The target was an adhesin from Cohnella, or possibly one domain of it: MKISDEAKVILTSALAENDCDCLRVISEAYCCGPELSFELNKRQAHDTATTINGIVVVMDAQTTSKAENITITTNDVGELVMEDAGPSCCS

The starting nanobody, numbered sequentially along its chain, was: DVQLQESGGGLVQAGGSLRLSCAASGSTSRFYLMGWWRQAPGKEREFVARIQIYFAPQLADSVKGRFTISIDSAENTLALQMNRLKPEDTAVYYCFARDGGDYWGQGTQVTVSS

Computed backbone of the complex, before any changes:
């Protein structure tokens, strides 16, 4: 998983604004939908965290595998965008 | 606690439009994720569209260019504008919200006739 410098700026500000310290990545089991979702959280004692471009990211081992080819970037209006470089499938 | 109420469903001819709305009650917090899922008879519930806080909206490939998802801040409601409807869009549409827990609405029926 990668986080662009532009996304880092937005995420750092969003974490501070919400009094949070990590980005939580959640696996979704949707047919033909996004496999991942994101939350701003406070890190819990049982969380497994890694730092990606200065952002503390929490995800379990199963989610880590799904996120391997994901890049978080921004669009022209300053919204975060999740880009998947891996193969797309309906599952 | 949180209750989601869908509205705007109904019967429409192919090529027509509908606008679904979802009002959330029982929460003063901003939801991290709101969206629409749908389920046709005999099929699994499938993703239609979502908005995650700070992220650009996401839509299923089957509805891109035809559906638009938005949050109306004046009415504090989630909306799904559905244009160029097809019979394949016939389903019960469920509003979804996540704020520490997952919340689903009761669903609203959309029927597209040929």

Every structure and binding outcome here came from prediction, and none was measured.

Within the binder, L33→F + F55→I decreased predicted affinity for the target. In CDR1, L33 had only grazed target S37, whereas phenylalanine packed against it. In CDR2, isoleucine kept the contacts of F55 with target F38 and L80. Binder Q58 gained packing on target P34, but binder Q52 and R98 both lost their hold on S37. The new ring may have crowded them, although this variant could not separate the two mutations. The starting design remained the parent sequence, the best so far and the base for the next mutations.

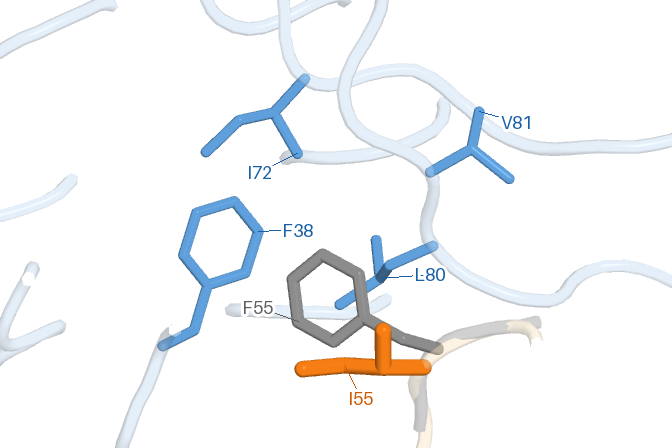
F55→I beside target F38, I72, L80 and V81, with the old side chain in gray, the new one in orange and target residues in blue. These views use one predicted model apiece and draw its polar contacts as dashes; the text follows the consensus of the predictions, so the two can differ.

The Q52→M + Q58→E variant was compared with the parent sequence, and its predicted binding was judged better. In CDR2, Q52 had packed on target S37 and hydrogen-bonded to the backbone of F38. Methionine gave up that bond but packed on both residues, as suits a flexible, nonpolar side chain. Position 58 only brushed target P34 and M82 before and after. The contacts thus pointed toward M52, without isolating it. Both mutations were carried forward.

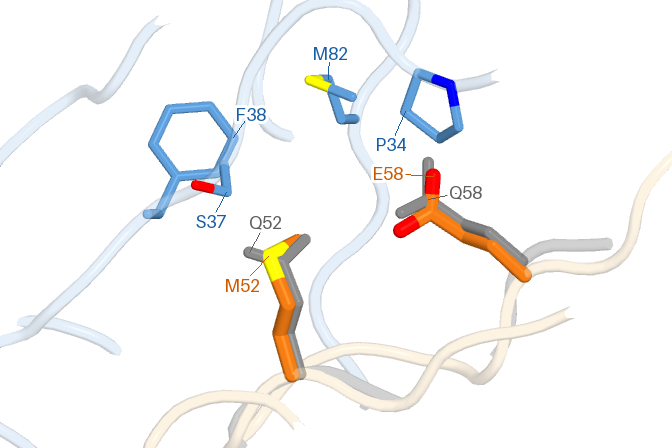
Q52→M + Q58→E with target P34, S37, F38 and M82.

For this binder, R50→M + A56→E was predicted to hinder binding severely. R50, in CDR2, had hydrogen-bonded to target Y30 and the L36 backbone while packing on P34 and S37. Methionine kept only the P34 packing. At binder position 56, glutamate preserved alanine's backbone hydrogen bond with target L80 and added contacts with N75 and V81, but brought its negative charge close to target E79. Binder W104 also gained packing on target Y30. Lost hydrogen bonds, charge repulsion or both plausibly outweighed these additions, and the variant was dropped.

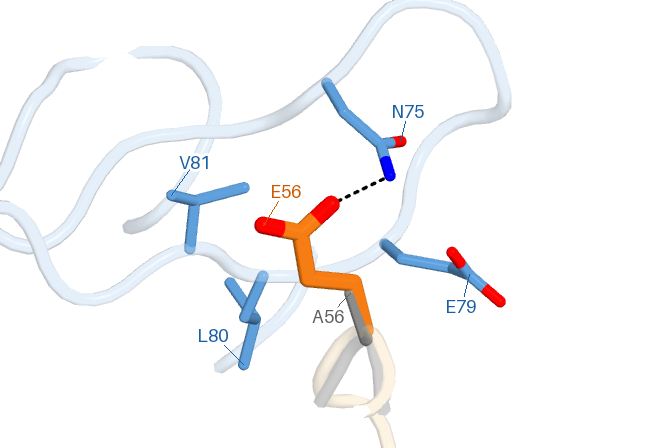
A56→E among target N75, E79, L80 and V81.

Predicted affinity after Y32→W was essentially unchanged. In the parent sequence, this CDR1 tyrosine packed on target E39, and the larger tryptophan reached N18 and L40 as well. Touching more of the target brought no evident benefit, so the tyrosine stayed.

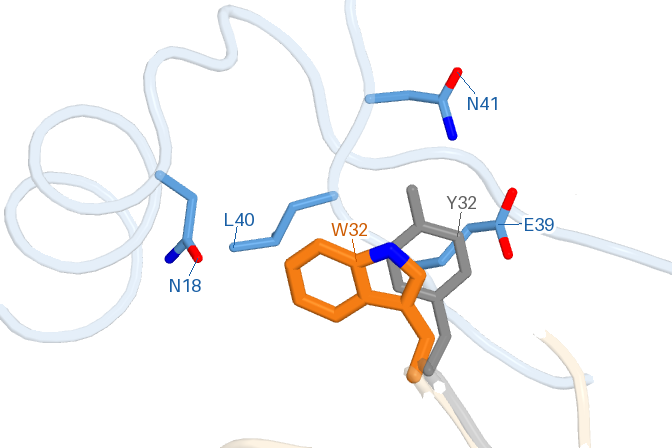
Y32→W near target N18, E39, L40 and N41.

P57→L + R98→E probably left the binder holding the target far less tightly, and the prediction could not place it with confidence. R98, in CDR3, had formed a salt bridge with target E28 and a hydrogen bond to S37. Reversing its charge would be expected to turn attraction into repulsion. P57 scarcely touched target E79, but proline restricts the backbone and may have helped shape CDR2. Either loss could have mattered, and neither mutation was kept.

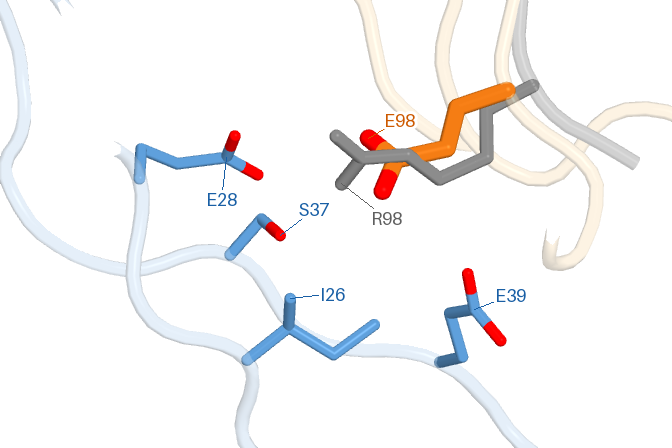
R98→E, with the variant laid onto the earlier design's pose, near target I26, E28, S37 and E39.

The R50→Y + Y54→N change sharply decreased the binder's predicted affinity, again leaving no reliable pose. Y54, in CDR2, had packed on target A14 and L40, hydrogen-bonded to the helix residues E17 and N18, and paired its backbone with L80. Asparagine is polar too, but lacks tyrosine's reach and broad ring. Tyrosine at position 50, meanwhile, removed the charged, flexible arginine that had bonded to target Y30 and L36. With two well-connected residues changed together, the loss could not be apportioned. The parent sequence stood.

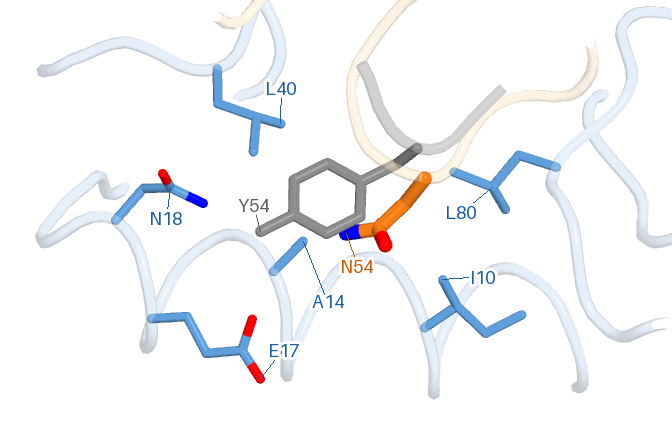
Y54→N with target I10, A14, E17, N18, L40 and L80.

Set against the parent sequence, M52→V + E58→V was judged worse in predicted binding. The shorter, branched V52 still packed on target F38 but no longer on S37. V58 packed on target P34, and binder Y32 and F47 gained contacts with target L40 and C32, respectively. The result fitted the idea that methionine's length was useful, though removing the glutamate might also have contributed. M52 and E58 were retained.

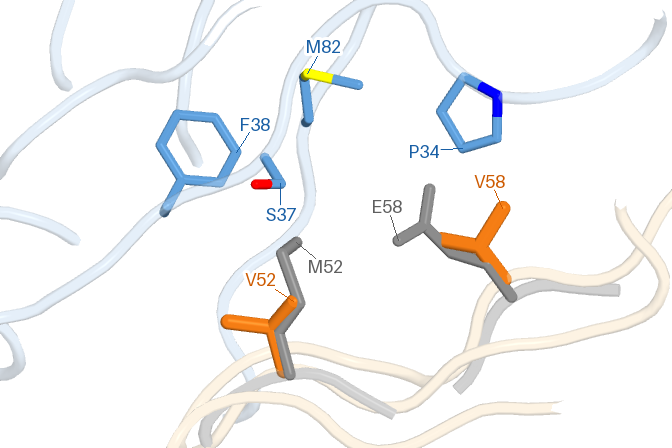
M52→V + E58→V beside target P34, S37, F38 and M82.

Y32→K helped binding in the prediction. Lysine packed on target E39, just as tyrosine had, so the contacts alone did not explain the gain. A positive charge could suit that acidic neighbor, although no salt bridge appeared, or shedding the aromatic ring could have been what counted. This variant became the parent sequence.

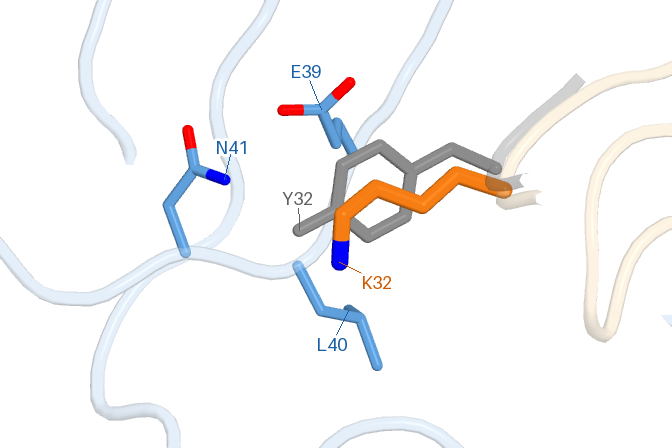
Y32→K next to target E39, L40 and N41.

After K32→S, computed affinity was about the same. Serine kept the packing on target E39 and added a hydrogen bond to it. Because a small, neutral residue did as well as lysine, positive charge seemed unnecessary here, and a polar, nonaromatic side chain was the likelier preference. K32 stayed.

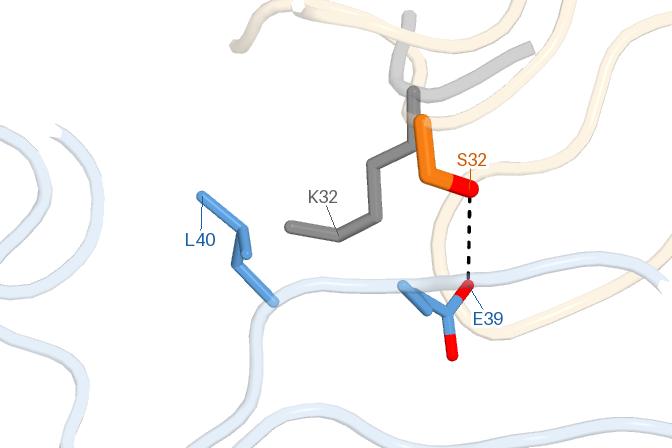
K32→S with target E39 and L40.

In all likelihood, I53→K left the binder attached about as tightly as before. This CDR2 isoleucine had made no steady contact with the target. Lysine hydrogen-bonded to target N18, and neighboring binder Y54 gained packing on the same residue. An exposed hydrogen bond competes with water, which may explain the lack of a clear return. The mutation was not adopted at this point.

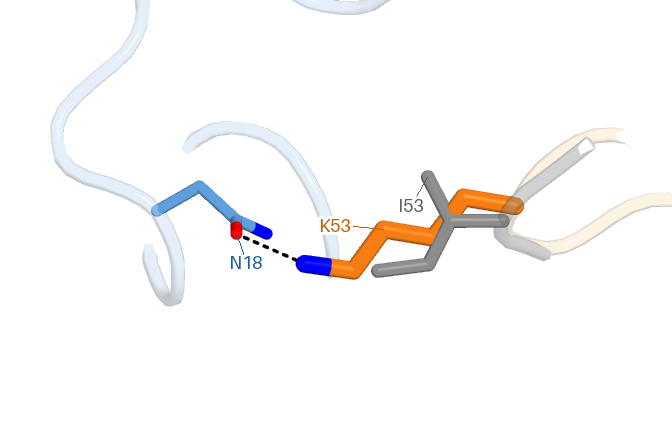
I53→K near target N18.

Making K32→N + G100→S in the binder did not appreciably alter its predicted affinity. Asparagine packed on target E39 as lysine had, consistent with position 32 accepting several polar side chains. Position 100, in CDR3, had no steady target contact as either glycine or serine. The parent sequence was unchanged.

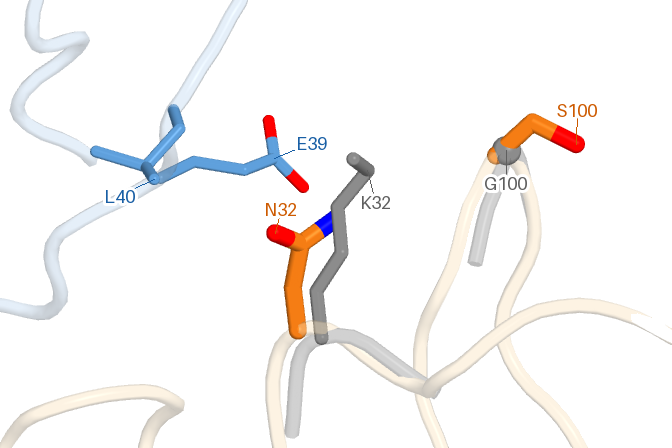
K32→N + G100→S, shown with target E39 and L40.

When S29→D + G100→S was weighed against the parent sequence, its modelled binding was judged roughly equivalent. Neither position 29 in CDR1 nor position 100 made steady contact with the target before or after, so a neutral outcome was unsurprising. The variant was set aside.

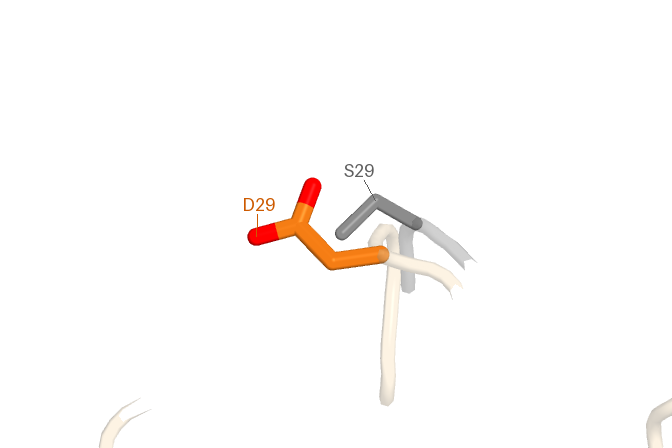
S29→D, with no target residue close enough to be drawn.

F55→R + A56→M greatly hindered predicted binding, and no dependable pose emerged. Binder F55 had lain against target F38 and L80, a hydrophobic patch poorly suited to a charged arginine. A56 had packed on target E79 and paired its backbone with L80, an arrangement that a longer side chain might have strained. Both explanations remained inferences, since the mutations came together. Neither was carried forward.

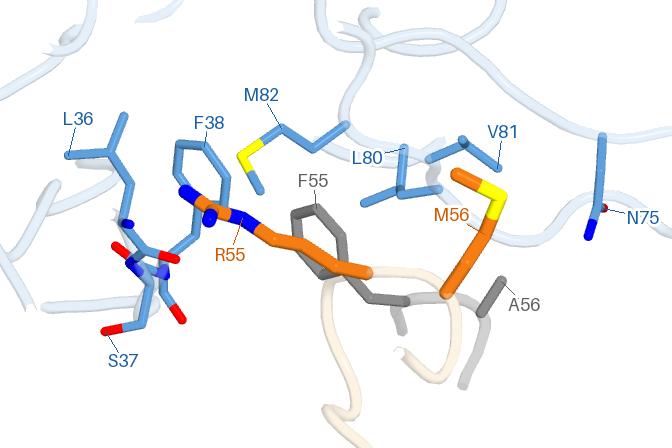
F55→R + A56→M, with the variant laid onto the earlier design's pose, near target residues including F38, N75, L80 and V81.

With S29→D + I53→K, predicted affinity improved. K53 again hydrogen-bonded to target N18, while D29 made no steady target contact. Yet I53→K had been neutral alone, as had S29→D alongside G100→S. The contacts did not explain why this pairing did better, so the gain belonged to the combination, which became the parent sequence.

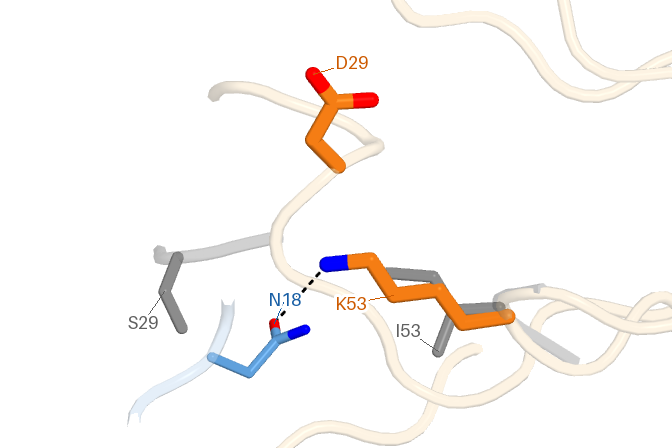
S29→D + I53→K, shown with target N18.

R50→K + P57→V probably left the binder gripping the target much less tightly. Lysine retained arginine's packing on target P34 and its bond to the L36 backbone, and added a hydrogen bond to S37. Valine lost proline's faint touch on target E79. Elsewhere, binder K53 lost its bond to target N18, while binder K32 bonded to the target's L40 backbone and binder R98 packed on target I26. These exchanges hardly accounted for so large a drop. Arginine's particular shape or proline's restraint on CDR2 may have mattered, and both residues were kept.

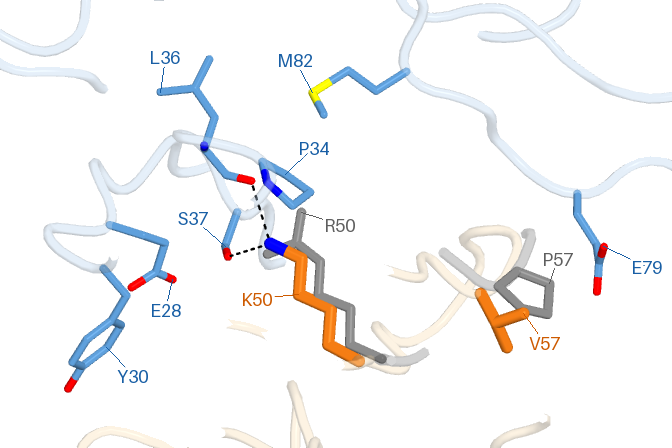
R50→K + P57→V among target residues including Y30, P34, L36, S37 and E79.

On its own, L33→F decreased the binder's predicted affinity. As in the first variant, phenylalanine packed on target S37 where leucine had made only glancing contact. This time the loss could be assigned to position 33, perhaps because the ring fitted poorly where other binder side chains met the target. It also meant that F55→I need not have caused the earlier decline. L33 was retained.

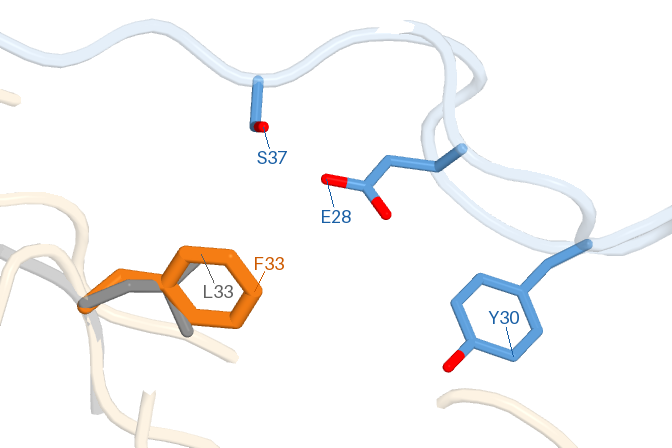
L33→F near target E28, Y30 and S37.

The best design overall carried S29→D + Y32→K + Q52→M + I53→K + Q58→E. It had a confidently modelled interface and was predicted to bind far better than the starting nanobody.

Its sequence was: DVQLQESGGGLVQAGGSLRLSCAASGSTDRFKLMGWWRQAPGKEREFVARIMKYFAPELADSVKGRFTISIDSAENTLALQMNRLKPEDTAVYYCFARDGGDYWGQGTQVTVSS

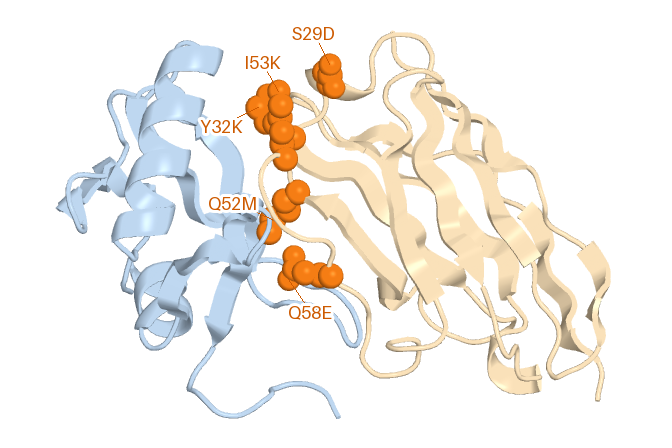
The whole final complex, with the target in pale blue, the binder in pale orange and side chains that differ from the start as orange spheres.

For this target, the predictions favored an interface carried mainly by CDR2. Binder M52 supplied a long, nonpolar side chain against target S37 and F38, and F55 a hydrophobic one against F38 and L80. Y54 combined ring packing on target A14 and L40 with hydrogen bonds to E17 and N18, and its backbone joined that of the small A56 in pairing with target L80. Binder R50 bonded to the target's L36 backbone, while R98 provided a positive partner for target E28. The framework aromatics W37 and F47 together covered target Y30, G33 and P34. At the edges, the predictions favored lysine or a smaller polar residue at binder position 32, beside target E39, and K53 at target N18 when accompanied by D29.

The clearest thing to avoid was phenylalanine at binder position 33. Paired mutations also argued, less directly, against replacing R50 or P57, shortening M52 or Y54, putting a charge at 55, enlarging A56, or placing acidic side chains opposite target E28 and E79. Extra contacts alone were a poor guide to predicted affinity.